We start with a minibinder of 63 residues, two helices joined by a loop, lying along a helical stretch of its target, a glutaredoxin from Roseateles. Every structure and outcome here is a model's prediction, and none comes from an experiment.

Here is the target: MNTFRKTWLPLIVVAALAWGAAWGLRSWQAADQASRLQAAVKPGDIVMLSSTTCYFCAKARSWLNAHAVPHRECFIETDAACLAQFQALQAQGTPTFVVRGRRVVGFDREAILAALEP

And here is the starting design: NRRELKRRIARIAIRIQIEITRFAIRYLRRQRGISREEQREAIQFIKYINILFNIEIIKFIID

A model of the two together, with the target as the first chain:
Amino acid sequence: MNTFRKTWLPLIVVAALAWGAAWGLRSWQAADQASRLQAAVKPGDIVMLSSTTCYFCAKARSWLNAHAVPHRECFIETDAACLAQFQALQAQGTPTFVVRGRRVVGFDREAILAALEP
Amino acid sequence: NRRELKRRIARIAIRIQIEITRFAIRYLRRQRGISREEQREAIQFIKYINILFNIEIIKFIID
């Protein structure tokens, strides 16, 4: 076969294996987390203390909405009660979650699931 | 717990990827009929793929 096939065929195989493995692992993780959250979360359980310019807050919102996970979001810039709660929890940044009254730093889906346990 | 399980899975995936990469580099170095420049370019591509793979594994651990 030509030199291109001898050189680039194994590279394409390595790339395909790497992407396939990474993609499969990430897809499984998302499905597992979504399924467990959907089974455990009730309305009112999850409050996101958010900021209007926060990239990670937007990503968390998108993920929660895409998987139909009930949540409430408040913005520390425009909601005085939200800011008061953020300060009372000594939160260091956004997003900060309050899950059944328990603080979770950042969008940590496993920590949110742990906080949902009795 | 699930976090430790995720870390174990990530370590295994990284280990396997390293072995596949070493095998691919050895294959390229033994090929006849390719220039030294083409061989270097192919090895650089493999290194780049490993960087991208490691980034996705870090995302897996964090998420």

Near the binder's loop, Tyr27 rests on the target's Pro10, and Leu28 on its Thr7. Along the second helix, Phe45, Ile46, Ile49, Phe53 and Phe60 follow a nonpolar strip formed by the target's Leu11, Ala15, Ala18 and Leu25. The far end is polar: the binder's Arg2 pairs with the target's Asp32, and the binder's Glu56 and Asp63 meet target arginines. We mutate only the binder, building each mutant on the running best and comparing the two.

## Leu28 to Glu, Leu52 to Glu

Leu28, in the first helix, lies against the target's Thr7, while Leu52, in the second, has no lasting partner. Changing both to Glu is predicted to destabilize the complex severely, and no reliable binding arrangement emerges. A charge in place of an interface leucine could be costly, but we cannot separate the two mutations.

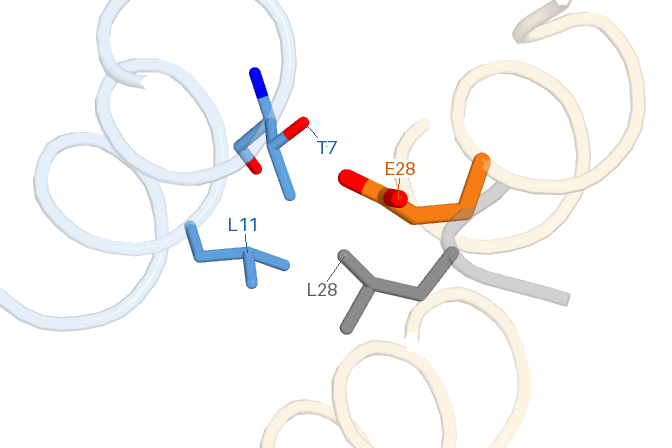
Leu28 to Glu, with the old side chain in gray, the new one in orange, and the target's Thr7 and Leu11 in blue. These views use one predicted model apiece and draw its polar contacts as dashes; a bond that most other predictions lack is treated as absent in the text.

## Ala24 to Leu, Glu56 to Trp, Phe60 to Ser

Ala24 grazes the target's Val14. On the second helix, Glu56 touches target Ala22 and pairs with Arg26, and Phe60 covers target Leu25 and Gln29. With all three replaced, predicted affinity decreases sharply. The binder has no convincing placement, perhaps because it gives up a salt bridge and an aromatic contact while adding bulk.

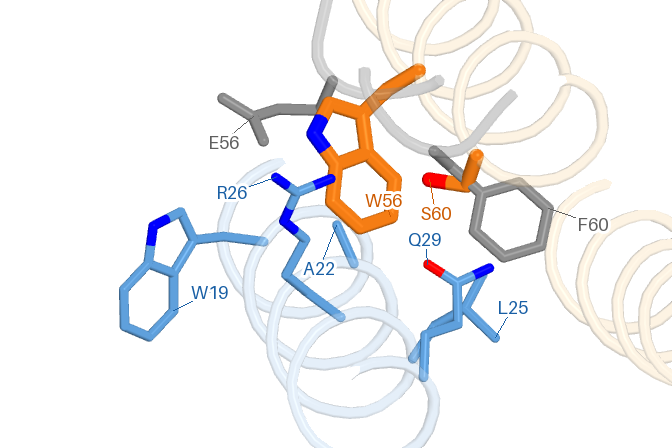
Phe60 to Ser and Glu56 to Trp, beside the target's Ala22, Leu25, Arg26 and Gln29.

## Leu28 to Gln

Now Leu28, the neighbour of the target's Thr7, changes alone. The result is a large decrease in predicted affinity, with no dependable structure to inspect. Gln is uncharged and roughly similar in size, so the likely problem is polarity where a nonpolar side chain is needed.

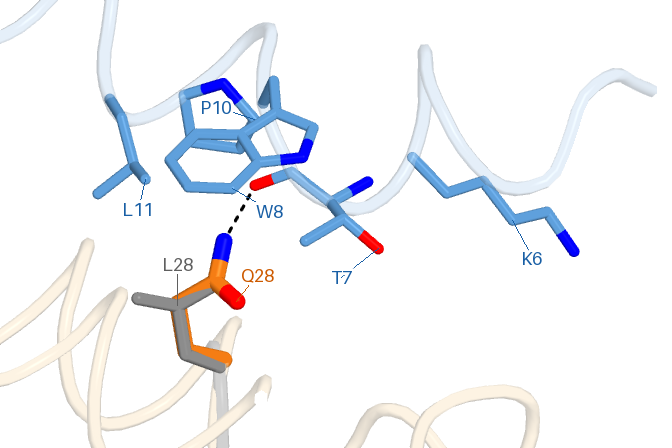
Leu28 to Gln, near the target's Thr7, Pro10 and Leu11.

## Arg32 to Gln, Phe53 to Trp

Arg32, in the loop, only brushes the target's Lys6, whereas Phe53 sits over target Ala18 in the middle of the interface. This pair is predicted to destabilize the complex greatly, leaving the binder's position uncertain. Trp may be too large for the space above that alanine, although the loop mutation could contribute.

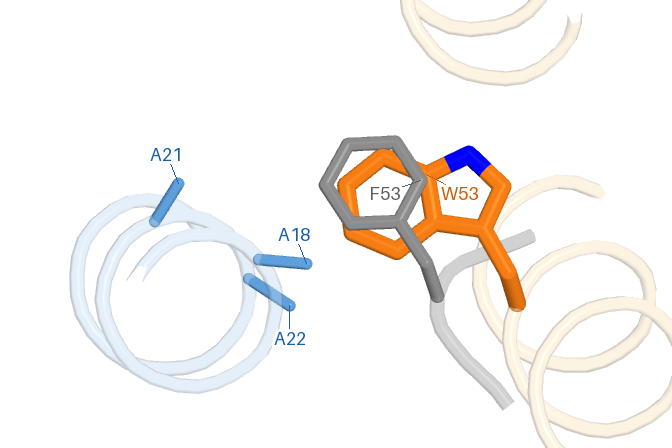
Phe53 to Trp, facing the target's Ala18, Ala21 and Ala22.

## Glu41 to Ala

Glu41, early in the second helix, makes no persistent contact with the target. When it becomes Ala, predicted affinity increases, and this mutant is the new running best. Ala41 has no regular partner either, so contacts do not explain the gain. Alanine's strong preference for helices is one possibility.

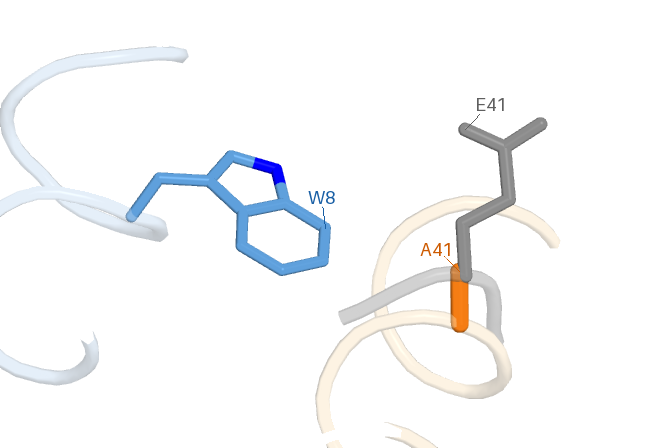
Glu41 to Ala, shown with the target's Trp8.

## Lys6 to Gln

The binder's Lys6, in the first helix, just reaches the target's Gln29 and Glu110. Gln here is predicted to destabilize the complex, so Lys stays. The new side chain only skims those residues and target Gln33. Elsewhere, binder Arg3 gains a salt bridge to target Asp108, but binder Phe53 comes away from target Ala18, which may outweigh it.

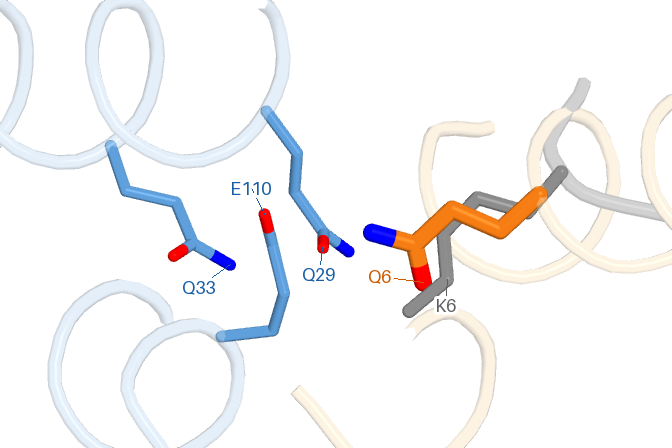
Lys6 to Gln, with the target's Gln29, Gln33 and Glu110.

## Ile57 to Met

Ile57, on the second helix, makes only glancing contact with the target's Leu25. Met is predicted to stabilize the complex, and we carry it forward. It settles against both Ala22 and Leu25 of the target, though binder Lys59 stops leaning on target Arg26. The longer, unbranched side chain probably reaches nonpolar surface that Ile cannot.

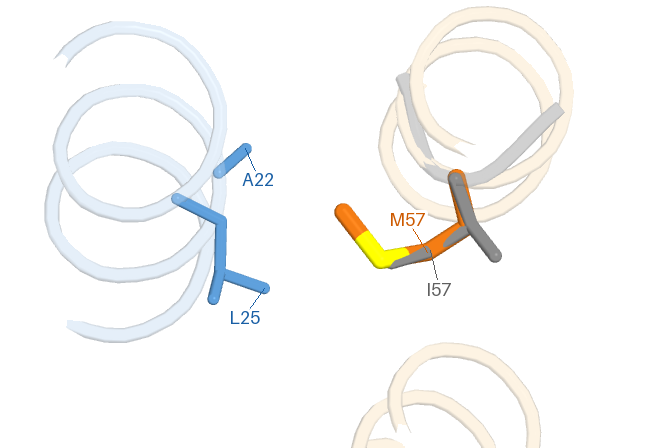
Ile57 to Met, beside the target's Ala22 and Leu25.

## Tyr27 to Ala, Phe53 to Ile

Tyr27 rests on the target's Pro10, and Phe53 now spans target Ala18 and Ala22. Predicted affinity decreases steeply when both are replaced, and the binder cannot be placed with confidence. Either ring might supply a broad packing surface that the smaller residue lacks.

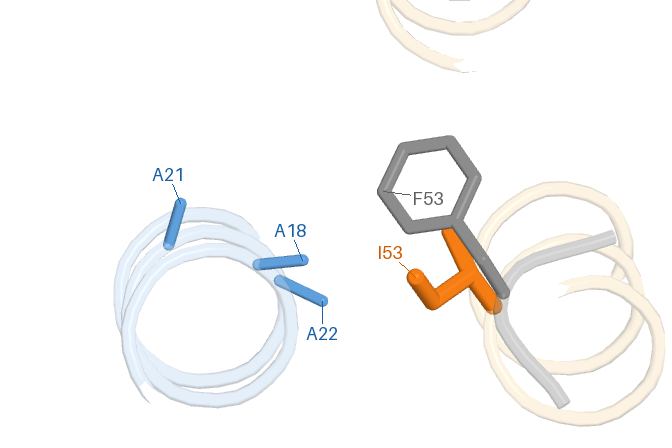
Phe53 to Ile, opposite the target's Ala18, Ala21 and Ala22.

## Glu56 to Gln

Glu56 touches the target's Ala22 and forms a salt bridge with its Arg26. With Gln, predicted affinity is essentially unchanged, and the running best keeps Glu. Gln holds on to Ala22 but loses the bridge, suggesting that this charge pair adds little. Farther away, binder Leu28 shifts to target Leu11, and binder Glu38 and Ala42 to target Trp8.

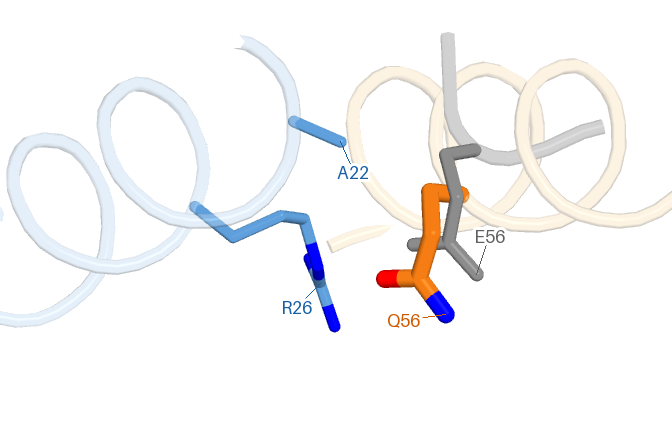
Glu56 to Gln, with the target's Ala22 and Arg26.

## Ile9 to Ala, Leu28 to Ile

Both positions are on the first helix, Ile9 against the target's Leu25 and Leu28 against its Thr7. Together the mutations are predicted to destabilize the complex strongly, and no clear binding mode remains. Ala shortens one nonpolar contact and Ile changes the branching at the other, so either could be responsible.

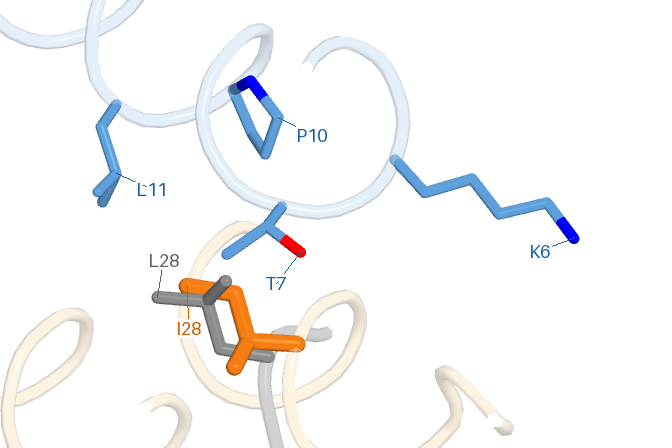
Leu28 to Ile, near the target's Thr7, Pro10 and Leu11.

## Arg32 to Glu, Ile49 to Thr

Arg32 has no settled contact from its place in the loop, and Ile49 lies on the target's Ala15. Here predicted affinity increases, and both mutations join the running best.

Glu32 remains free of the target, and Thr49 still meets Ala15. Around them, binder Leu28 moves from target Thr7 to Leu11, and binder Glu38 and Ala41 engage target Trp8, while binder Ile9 and Tyr27 lose their packing. A smaller residue at position 49 may let the helices settle differently, but the charge reversal could also matter.

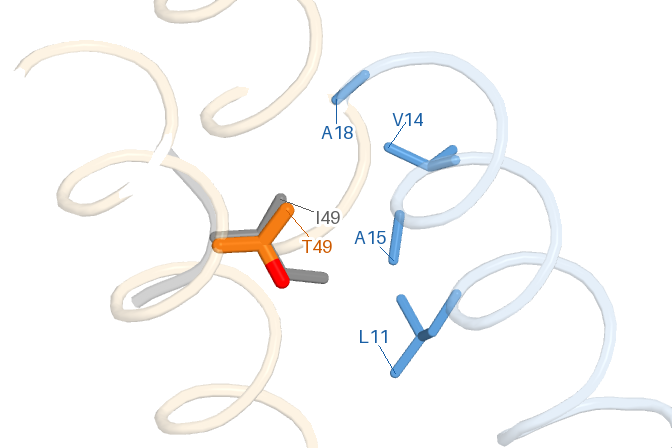
Ile49 to Thr, among the target's Leu11, Val14, Ala15 and Ala18.

## Ile46 to Tyr

Ile46, on the second helix, nestles against the target's Leu11 and Val14. Tyr brings a large decrease in predicted affinity. It keeps both contacts and even hydrogen-bonds to the Leu11 backbone, but its neighbours rearrange: binder Leu28 leaves target Leu11, and binder Tyr27 loses a hydrogen bond to the backbone of target Lys6. The ring probably crowds a site that Ile already fills.

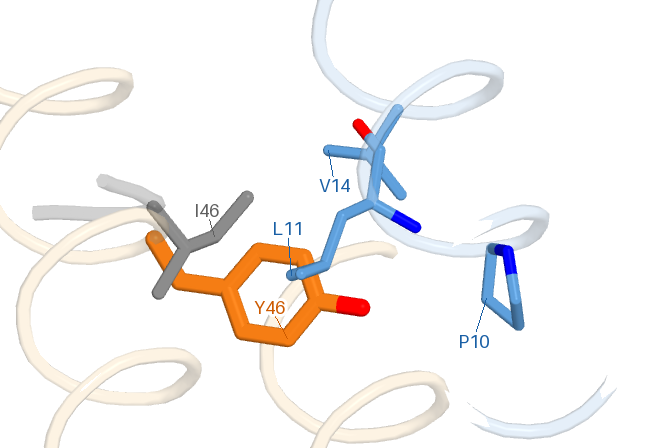
Ile46 to Tyr, beside the target's Pro10, Leu11 and Val14.

## Arg2 to Gln, Thr49 to Ile

Arg2 pairs with the target's Asp32 while lying against its like-charged Arg36, and Thr49 sits on target Ala15. This mutant is predicted to destabilize the complex substantially, and it yields no trustworthy arrangement. Earlier designs dock with Ile49, which casts suspicion on the lost salt bridge without isolating it.

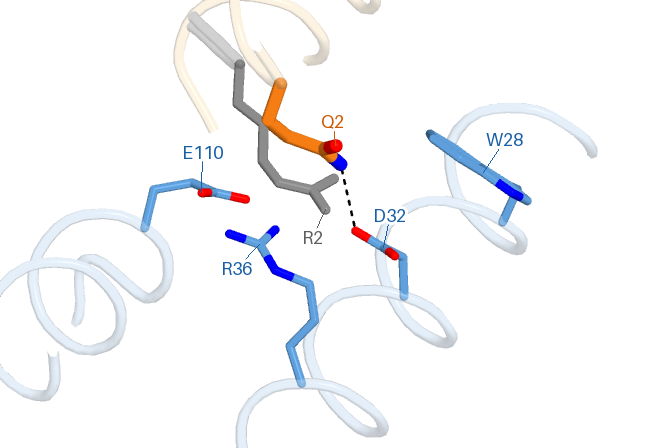
Arg2 to Gln, with the target's Trp28, Asp32, Arg36 and Glu110.

## Gln31 to Tyr

Gln31, in the loop, leans on the target's Lys6. Predicted affinity decreases with Tyr, so we keep Gln. The ring holds the same contact and binder Ile34 picks up target Thr7, but the hydrogen bond from binder Glu38 to target Trp8 disappears, which may account for the cost.

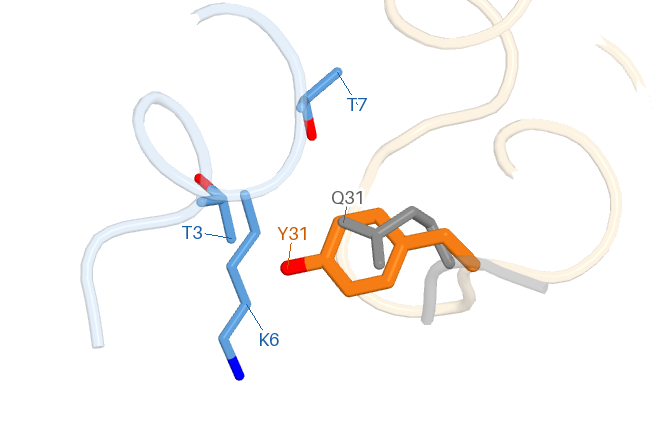
Gln31 to Tyr, near the target's Thr3, Lys6 and Thr7.

## Phe45 to Tyr, Phe53 to Ile

Phe45 fits among the target's Trp8, Leu11 and Ala15, and Phe53 covers its Ala18 and Ala22. Changing both is predicted to destabilize the complex severely, with no well-defined docking. A hydroxyl in a nonpolar site could be to blame, as could the missing ring at position 53.

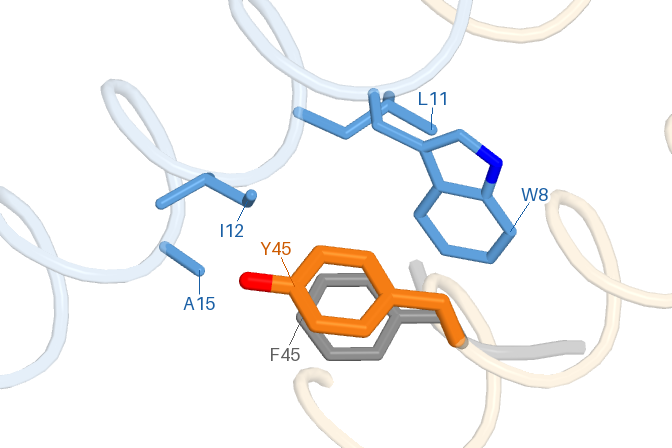
Phe45 to Tyr, among the target's Trp8, Leu11, Ile12 and Ala15.

## Lys6 to Gln, Glu56 to Gln, Asp63 to Ser

The binder's Lys6 skims the target's Gln29, Gln33 and Glu110. Glu56 pairs with target Arg26, and Asp63, at the binder's C terminus, forms salt bridges with target Arg26 and Arg109. The three mutations are predicted to stabilize the complex, and all are carried forward.

Gln6 now hydrogen-bonds to target Gln29 and Glu110, and Gln56 stays on target Ala22. Ser63 hydrogen-bonds to both arginines, while its backbone bonds to the backbone of target Arg109 and Glu110. Binder Ile9 and Tyr27 also regain their packing. Earlier, Gln6 alone was unfavorable and Gln56 alone neutral, which suggests a role for Ser63 or for the changed surroundings.

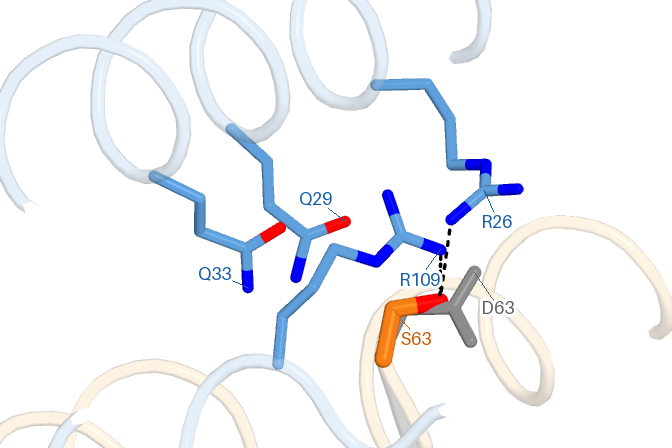
Asp63 to Ser, with the target's Arg26, Gln29, Gln33 and Arg109.

## Ser63 to Asp

Ser63, with its hydrogen bonds to the target's arginines and backbone, now returns to Asp alone. Predicted affinity decreases, and Ser stays. Asp restores the salt bridges to target Arg26 and Arg109 but loses the backbone pairing with Arg109 and Glu110. This isolates a benefit from Ser, probably because its small side chain lets the two backbones meet.

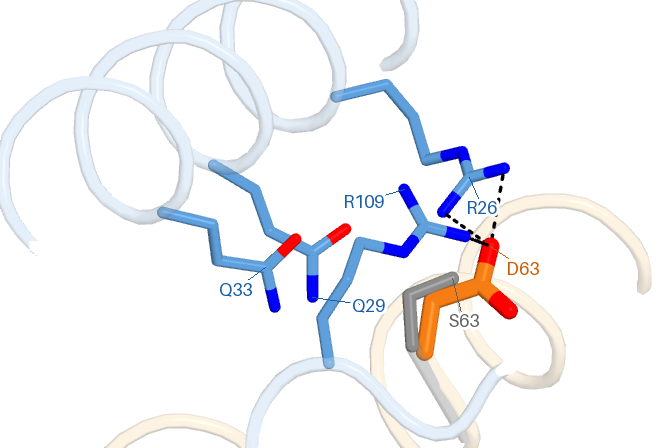
Ser63 to Asp, beside the target's Arg26, Gln29, Gln33 and Arg109.

## Glu38 to Thr, Ala42 to Glu, Phe60 to Leu

Glu38 hydrogen-bonds to the target's Trp8, Ala42 lies against that same ring, and Phe60 covers target Leu25, Arg26 and Gln29. With these three second-helix mutations, predicted affinity decreases greatly, and the binder finds no reliable position. A lost hydrogen bond, a charge beside Trp8 and reduced packing at position 60 are all plausible causes.

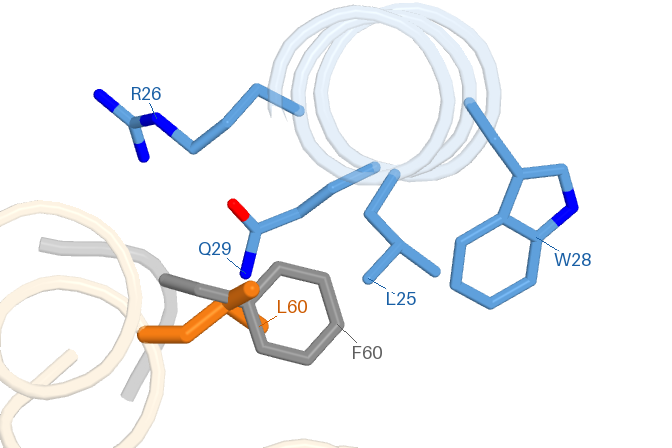
Phe60 to Leu, with the mutant laid onto the earlier design's pose, near the target's Leu25, Arg26, Trp28 and Gln29.

## What this target asks of a binder

The overall best is the mutant that introduces Gln6, Gln56 and Ser63 together: NRRELQRRIARIAIRIQIEITRFAIRYLRRQEGISREEQRAAIQFIKYTNILFNIQMIKFIIS

It also carries Arg32 to Glu, Glu41 to Ala, Ile49 to Thr and Ile57 to Met. Its predicted affinity is far higher than that of the starting design, and its interface is modelled with confidence.

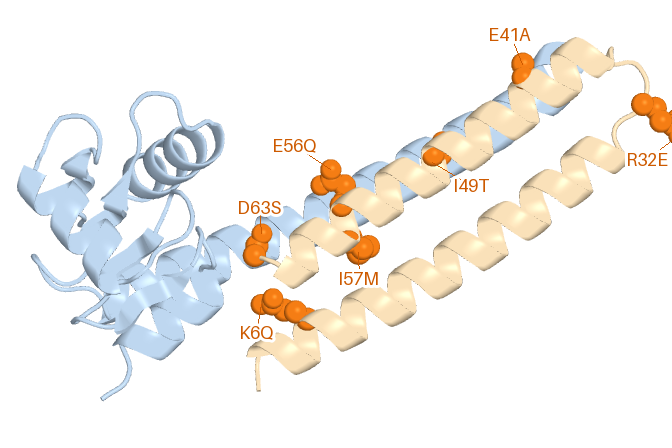
The whole final complex, with the target in pale blue, the binder in pale orange, and side chains that differ from the start as orange spheres.

The predictions favor a closely fitted nonpolar face along the target's helix, from Trp8 to Leu25. On the binder, that means Leu28, Phe45 and Ile46 around target Leu11, Phe53 over the target's alanines, and a flexible Met57 beside Phe60 at target Leu25. Single mutations support the choices at positions 28, 46 and 57, whereas the phenylalanines change only alongside other residues. Small side chains appear to suit binder positions 41 and 42, next to target Trp8, and Thr fits at 49.

At the polar end, the predictions favor hydrogen bonds from a small Ser63, accompanied by Gln6 and Gln56, with binder Arg2 still paired to target Asp32. They argue against a polar residue at binder position 28, against Tyr at 31 or 46, and against assuming that a target arginine needs an acidic partner. At position 56 the salt bridge appears dispensable, and at 63 the predictions prefer a neutral residue whose backbone can pair with the target's.